An antibody Fv against ribosome-binding factor A

The starting design was an antibody Fv modelled against ribosome-binding factor A from Chloroflexota, where it lay across a helix and the neighbouring strands. Every structure and binding outcome described here came from computation, and none was measured.

Target sequence: MTWRMERVNSTLRQEISSIILTVLKDPKLASIVSVIDVDTTKDLRSAKVYVSIYGDTNTKRSTVKALNNASGFISKNISKKLKIKTTPALKFRVDNSISDGSLLTQKISQIVTGNDYEENRT

Starting design: VH: QVQLVQSGAEVKKPGASVKVSCKASGYTSEHSKINWMRQAPGQGLEWMGWIKTFNGTITYADKFQGRVTFTLDTSISTAYMELSRLRSDDTAVYYCARADPSLFDALLYWGQGTLVTVSS VL: DVVMTQSPLSLPVTLGQPASISCRSSQSLLANFGKNLLHWYLQKPGQSPQLLIYLASNRLSGVPDRFSGSGSGTDFTLKISRVEAEDVGVYYCMQTFDDPHTFGQGTKLEIK

Predicted structure:
């Protein structure tokens, strides 16, 4: 992977995070979803978007489905904002980890309360 | 508990290579980056690059491009940094650290450091 | 590359007194989702660096509440409300906004 591709991935990570928070204006998505990583193909046609989601298996499944249903809208907003001809097709995937629940719980607490992040480092 | 344990100190002659290991235990996310830094005696931290544990994707700092190689052995949860054509100014403590993607690549877990001394 | 400039580089402080460390970046570190991608580390004598503050203002679990981070964009500050002997070491700011990730030069905090 070239340094240029990691710049693309980092930019998309920031833009997708921004759209989930500000443009979709769905407080449920903003409060439970963190964009962890983005892997874009070398031809720039597609990108896998890995997310951490607060909740049980059913919540994770339904949230990923909702994000994938919104992927076209998200891509279009990125394309407009960056003034680029095409944005990769986005596919959202859950970042599977045993301790993700602890980290996501800390993120939700931080959003709601603004307090210290204690459970993040178990 | 996440822990990063590095290989022991090494003494090398100019022109040789060194390979430092960084063994991880307690990994919780498949999408982490192992970063490598070095710190020359009395100096600050210098970033050398990172490797993604999920797929082996690498970024090297330009200064080290062509001399440094990062590798993974996922079967033993170990990352490696190899620096070739060593010079006396490569004498430093070398650190591995795990970036936490959910903290936007803050370096949450650090190895204990490996002193590499390059002397004639 | 994003240049990170710390001041002061040497900070002698009397026990129990406040300390303040500045970090300035050559470009804004404020991400589009409203977070500053700036982190603070402490390297105690003879130890590896350890994360203190992430995203400019969030204390890592276990970090005493006498540490606080503030700032946005290009100007950031780490404050210690009452310095204790265990706070001695070198403090680094680090940005993860852009590749390559870069550190400030370090600020050596000493008890005078």
């Amino acid at each position: 992977m070239t340094w240029r591709m990691e710049r693309v991935n980092s930019t998309l990570r920031q833009e997708i995070s921004s759209i989930i928070l500000t443009v979709l204006k769905d407080p449920k998505l903003a409060s439970i979803v963190s964009v962890i990583d983005v892997d874009t193909t070398k031809d720039l046609r597609s990108a896998k978007v890995y997310v951490s989601i607060y909740g049980d298996t059913n919540t994770k499944r339904s949230t990923v489905k909702a994000l994938n249903n919104a992927s076209g809208f998200i891509s279009k907003n990125i394309s407009k904002k960056l003034k680029i001809k095409t944005t990769p097709a986005l596919k959202f995937r859950v970042d599977n980890s045993i301790s993700d629940g602890s980290l996501l719980t800390q993120k939700i607490s931080q959003i709601v309360t603004g307090n210290d992040y204690e459970e993040n480092r178990t | 508990q996440v822990q990063l344990v590095q290989s022991g100190a090494e003494v090398k002659k100019p022109g040789a290579s060194v390979k430092v290991s960084c063994k991880a235990s307690g990994y919780t996310s498949e999408h982490s980056k192992i970063n490598w830094m070095r710190q020359a005696p009395g100096q600050g931290l210098e970033w050398m690059g990172w490797i993604k544990t999920f797929n082996g994707t690498i970024t090297y700092a330009d200064k080290f491009q062509g001399r440094v190689t990062f590798t993974l052995d996922t079967s033993i949860s170990t990352a490696y940094m190899e620096l070739s054509r060593l010079r006396s100014d490569d004498t430093a403590v070398y650190y591995c650290a795990r970036a936490d993607p959910s903290l936007f690549d803050a370096l949450l877990y650090w190895g204990q450091g490996t002193l590499v001394t390059v002397s004639s | 590359d994003v240049v990170m400039t710390q001041s002061p580089l040497s900070l002698p402080v009397t026990l129990g007194q406040p300390a303040s460390i500045s970090c300035r970046s050559s470009q804004s570190l404020l991400a589009n989702f409203g977070k500053n991608l700036l982190h603070w580390y402490l390297q105690k004598p003879g130890q590896s660096p350890q994360l203190l503050i992430y995203l400019a203002s969030n204390r890592l679990s276990g970090v005493p509440d006498r540490f606080s981070g503030s700032g946005s964009g290009t100007d950031f500050t780490l404050k210690i409300s009452r310095v204790e002997a265990e706070d001695v070491g070198v403090y680094y700011c680090m940005q993860t906004f852009d590749d390559p990730h870069t550190f400030g030069q370090g600020t050596k905090l000493e008890i005078k």

Binder residues carry H: for the heavy chain or L: for the light, and target residues have no prefix. Numbering runs sequentially along each chain.

On the helix, L:A31 and L:F33 of CDR-L1 covered Q14, with L:F33 extending to S17 and S18. CDR-H3 gathered around R13 through H:P101, H:F104 and H:D105. In CDR-H2, H:W50 lay against E6, and H:K52 formed salt bridges to both E6 and the strand residue D37. In CDR-H1, H:H31 rested on Y50, while H:E30 sat near the like-charged D95.

The first design combined H:S102->L in CDR-H3 with L:N32->S in CDR-L1. Note that the pair was expected to strengthen the complex. H:S102 had only grazed I36, whereas leucine packed against I98, a natural pairing of hydrophobic side chains. The shorter L:S32 kept the hydrogen bond to E15 and traded one to S18 for one to the backbone of Q14. The pose also shifted, bringing H:F54 onto Y50. Neither edit could be credited alone, and both were carried into the new running best.

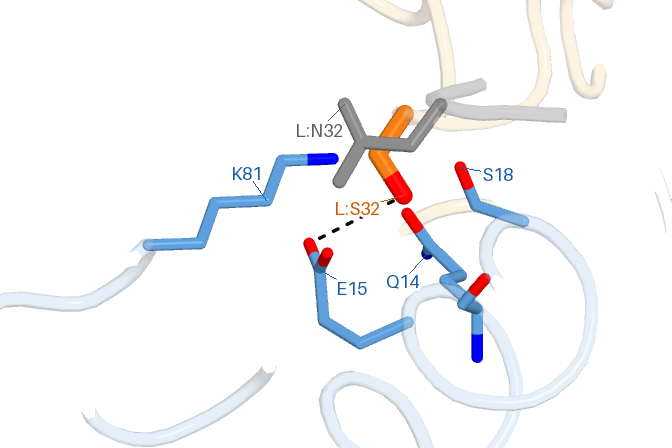
L:N32->S beside Q14, E15 and S18, with the old side chain gray, the new one orange and target residues blue. The close-ups each come from a single predicted structure, whose polar contacts are dashed; only those that persist from model to model count as bonds in the text.

The next design made H:P101->Y and H:D105->E in CDR-H3. Judging by the prediction, these probably left the binder holding the target far less tightly. Proline had packed on I36 and hydrogen-bonded to R13 through its backbone, while H:D105 by now only brushed R13. The variant could not be placed reliably, so its contacts were unknown. Swapping a compact, rigid proline for tyrosine may have distorted the loop, though the longer acid could also have contributed. Both edits were dropped.

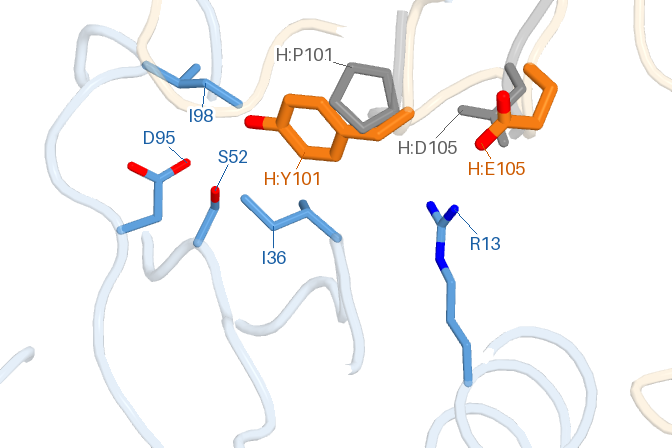
H:P101->Y and H:D105->E laid onto the earlier pose, near R13 and I36.

Given H:H31->I in CDR-H1 and H:G56->W in CDR-H2, the binder was predicted to bind much worse. The histidine had touched I36, D37, Y50 and D95 and hydrogen-bonded to D37, a bond that an isoleucine side chain cannot make. H:G56 had no stable contact, but tryptophan needs far more room and tolerates fewer backbone shapes. With no dependable pose, either explanation remained possible, and the running best stood.

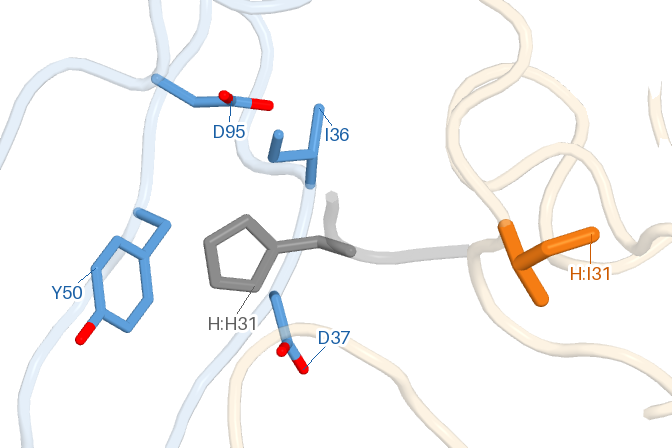
H:H31->I laid onto the earlier pose, among I36, D37, Y50 and D95.

Another design paired H:T59->A in CDR-H2 with L:D98->Y in CDR-L3. Put simply, the modelled binder stuck less tightly. L:D98 had packed against R7 and formed a salt bridge with it, whereas the uncharged tyrosine found no lasting partner. H:T59 had skimmed E6; in the shifted pose, alanine met W3, as did H:W47 and L:D99, while L:S32 lost its bond to Q14. The new packing apparently did not repay the lost polar contacts, and neither edit was kept.

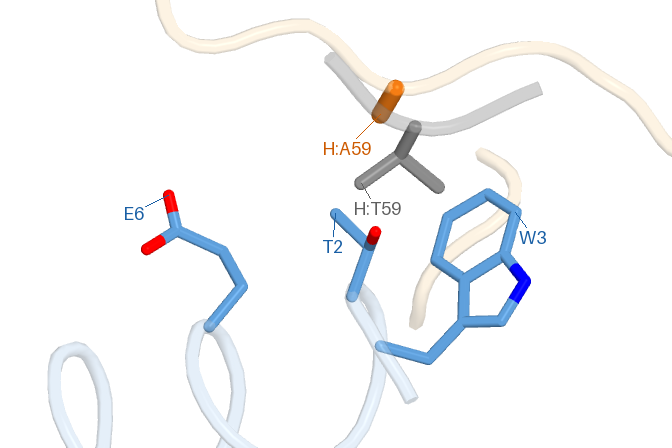
H:T59->A with T2, W3 and E6.

L:S32->Q together with L:D98->Y was expected to weaken binding greatly. No trustworthy pose emerged. Serine had hydrogen-bonded to E15 and the Q14 backbone, and the longer glutamine may not have fitted so close to the helix. The acid that paired with R7 was also gone, so two attachment points were altered at once. The design was set aside.

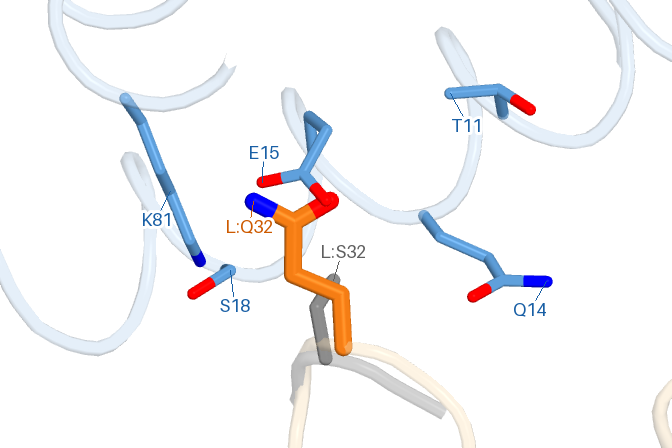
L:S32->Q laid onto the earlier pose, near T11, Q14, E15 and S18.

L:S32->Q then appeared with the framework edit L:Y54->L. Note that this pair was expected to weaken the complex severely, again without a reliable pose. L:Y54 had made no consistent target contact, although it might have supported nearby loops. Two large losses sharing glutamine suggested that the site beside Q14 and E15 preferred a small side chain, but that edit was never tested alone. The running best was unchanged.

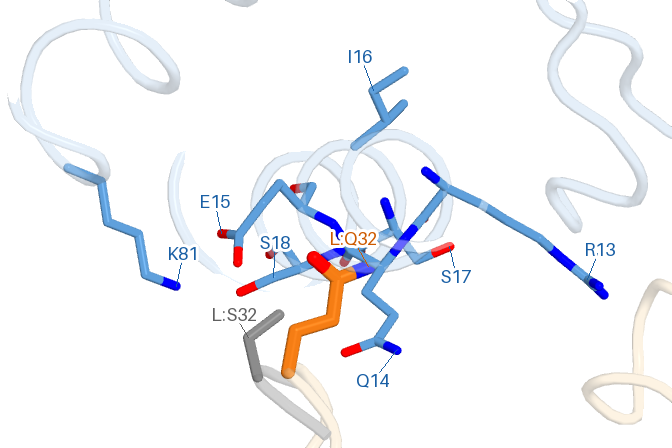
L:S32->Q laid onto the earlier pose, along R13 to S18.

L:K35->S in CDR-L1 and L:N58->Y in CDR-L2 probably left the binder attached less tightly, according to the prediction. The lysine had no regular partner on the target, the asparagine only grazed D116, and the variant's placement was uncertain. The contacts did not explain the loss, and the edits were discarded.

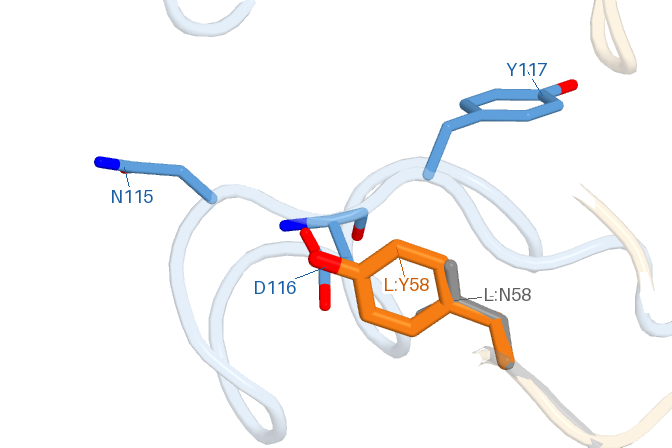
L:N58->Y laid onto the earlier pose, near N115, D116 and Y117.

Given H:I58->T in CDR-H2 and L:F33->I in CDR-L1, the binder was predicted to bind about as well as before. Neither residue at heavy position 58 engaged the target steadily. The pose shifted, and L:I33 still covered S17 and S18 but no longer Q14, suggesting that an aromatic ring was dispensable there. Neither edit was adopted from this design.

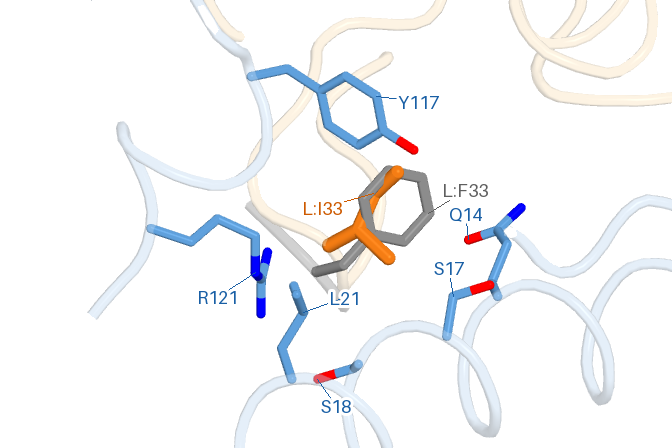
L:F33->I with Q14, S17, S18 and L21.

H:I58->T was next paired with L:D99->P in CDR-L3. Put simply, the modelled binder stuck more tightly. The aspartate had hardly reached E6 and R7, whereas proline packed on E6, R7 and S10 and made a backbone hydrogen bond to R7. Proline may have steadied the loop while removing a negative charge near E6. H:T58 gained a backbone-to-backbone hydrogen bond with M1. As the pose moved, H:T59 met W3 and H:E30 met S97, although H:H31 lost D37 and H:K33 approached the like-charged R13. The preceding design pointed toward proline as the larger contributor without proving it. Both edits entered the running best.

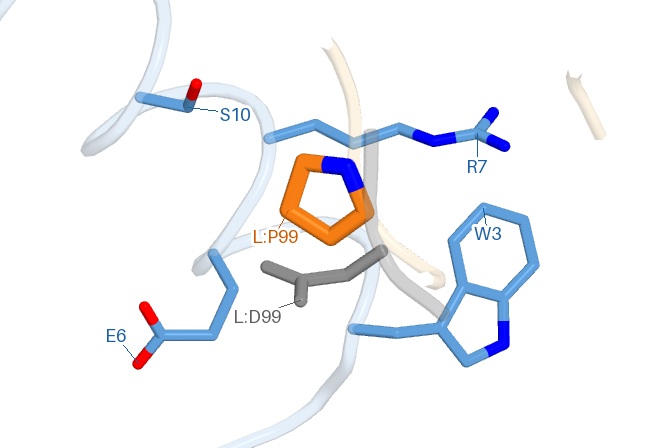
L:D99->P with W3, E6, R7 and S10.

H:F104->W, alone in CDR-H3, was expected to improve binding. Phenylalanine had packed only on R13, while tryptophan spread across R13, Q14 and S17. Its larger ring system presumably buried more of the helix, including the hydrocarbon portions of those polar side chains. Although H:T57 lost its contact with M1, this design became the running best.

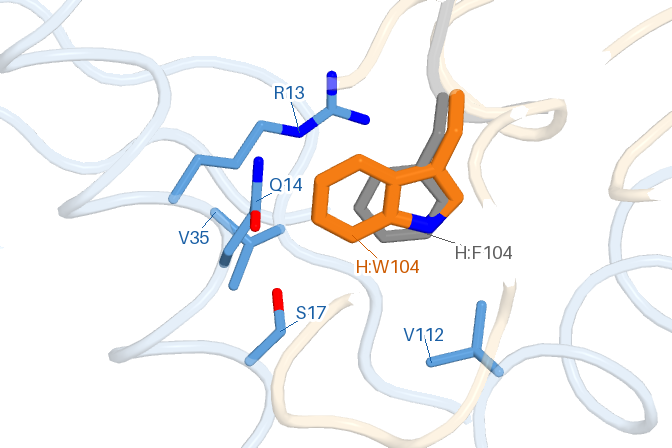
H:F104->W with R13, Q14 and S17.

Next came H:L102->I in the same loop. Note that it was expected to leave the complex about as strong. Leucine had packed on I98, whereas isoleucine, which branches nearer the backbone, only brushed S34, I36 and S52. The I98 contact therefore seemed inessential in this setting. Leucine stayed.

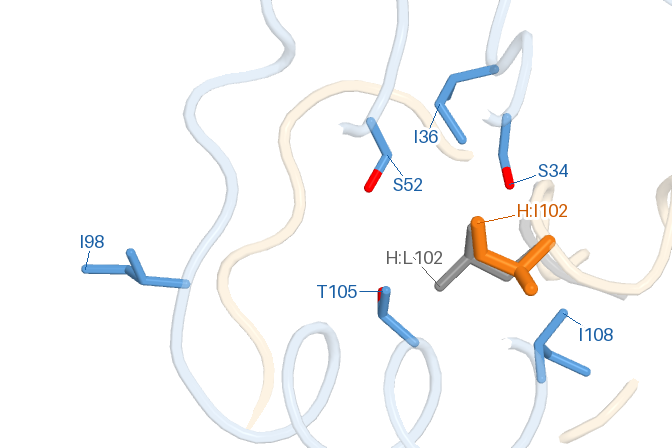
H:L102->I with S34, I36, S52 and I98.

L:F97->L and L:D98->Q in CDR-L3 probably left the binder holding about as tightly, as modelled. Leucine preserved the hydrogen bonds to S10 and Q14, which came from the binder's backbone, but lost the ring's packing on Q14. Glutamine still lay against R7, without the salt bridge. Contacts of L:L37 with Q14 and L:P99 with S10 also lapsed. The backbone bonds and R7 packing may have mattered more than the ring or the charge. The running best was retained.

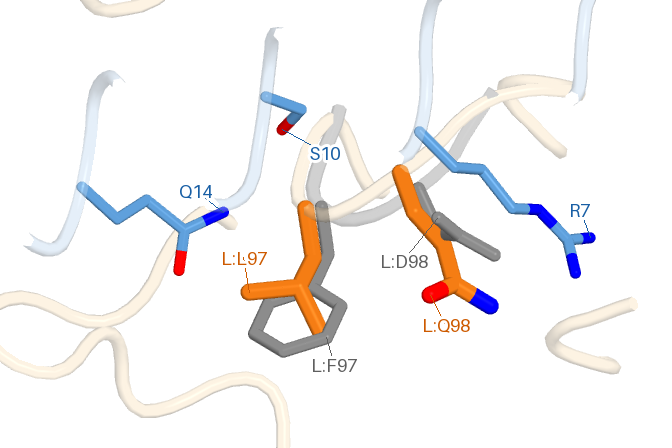
L:F97->L and L:D98->Q with R7, S10 and Q14.

Given H:Y27->M and H:E30->Y in CDR-H1, the binder was predicted to bind much the same. Methionine gave up the hydrogen bonds from H:Y27 to the backbone of S97 and I98. H:Y30 kept the contacts with S97 and removed the like charge beside D95. Elsewhere, H:L102 gained I36 and L:L37 lost Q14. Gains and losses may have cancelled, and neither edit was carried forward.

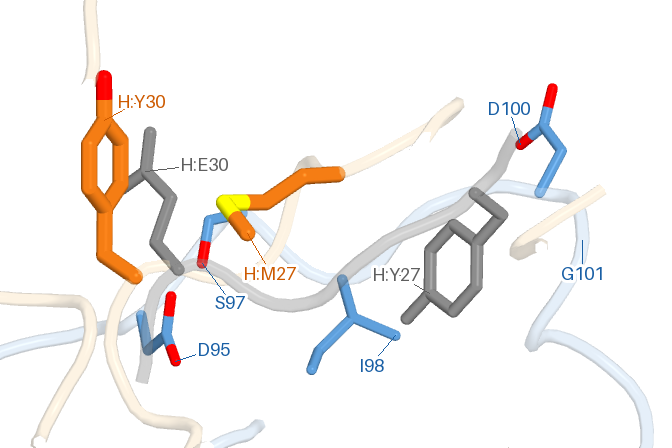
H:E30->Y and H:Y27->M with D95, S97 and I98.

A further design joined H:F54->Y in CDR-H2 to H:W104->L in CDR-H3. Put simply, the modelled binder stuck far less tightly. Tyrosine kept the packing on Y50 and added hydrogen bonds to D37 and D39, while H:K52 gained a salt bridge to D39. Leucine, however, scarcely reached R13 and left Q14 and S17, and the contacts of L:L37 with Q14 and L:P99 with S10 disappeared. Lost helix coverage was the likelier cause, though a cost from tyrosine could not be excluded. Both edits were rejected.

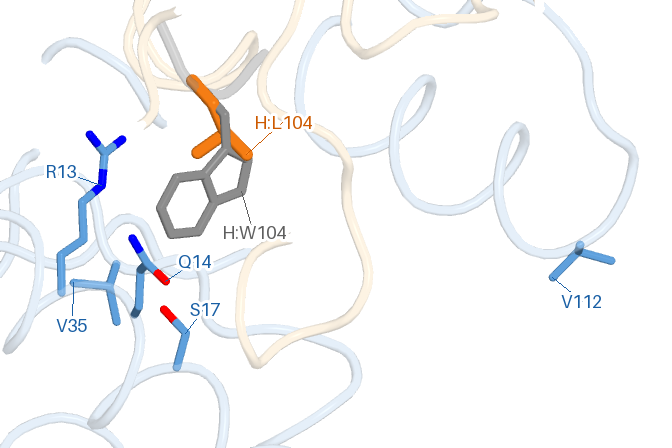
H:W104->L with R13, Q14 and S17.

The overall best design carried H:I58->T, H:S102->L, H:F104->W, L:N32->S and L:D99->P. It was predicted to bind far better than the start, with a confidently modelled interface.

Final design: VH: QVQLVQSGAEVKKPGASVKVSCKASGYTSEHSKINWMRQAPGQGLEWMGWIKTFNGTTTYADKFQGRVTFTLDTSISTAYMELSRLRSDDTAVYYCARADPLLWDALLYWGQGTLVTVSS VL: DVVMTQSPLSLPVTLGQPASISCRSSQSLLASFGKNLLHWYLQKPGQSPQLLIYLASNRLSGVPDRFSGSGSGTDFTLKISRVEAEDVGVYYCMQTFDPPHTFGQGTKLEIK

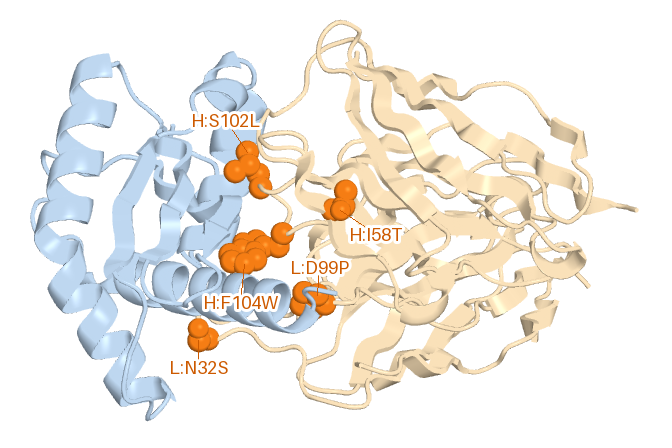
The whole final complex, with the target pale blue, the binder pale orange and side chains that differ from the start as orange spheres.

The predictions favored broad coverage of the target helix from W3 to S18. The clearest preference, shown by a single edit, was for tryptophan at heavy position 104, spanning R13, Q14 and S17. Paired edits supported a small polar L:S32 beside Q14 and E15, a hydrophobic residue at heavy position 102, and L:P99 against E6, R7 and S10, accompanied by H:T58. Around these, the best design kept H:P101 and H:H31 on I36, a positive H:K52 between E6 and D37, and L:D98 against R7, where glutamine was also tolerated. Aliphatic side chains could replace the rings of L:F33 and L:F97.

The predictions disfavored designs with leucine at heavy position 104, glutamine at light position 32 or tyrosine at light position 98, as well as those carrying H:P101->Y with H:D105->E, H:H31->I with H:G56->W, or L:K35->S with L:N58->Y. All of these cautions rested on paired edits. Extra polar contacts near D37 and D39 did not appear to compensate for uncovering the helix.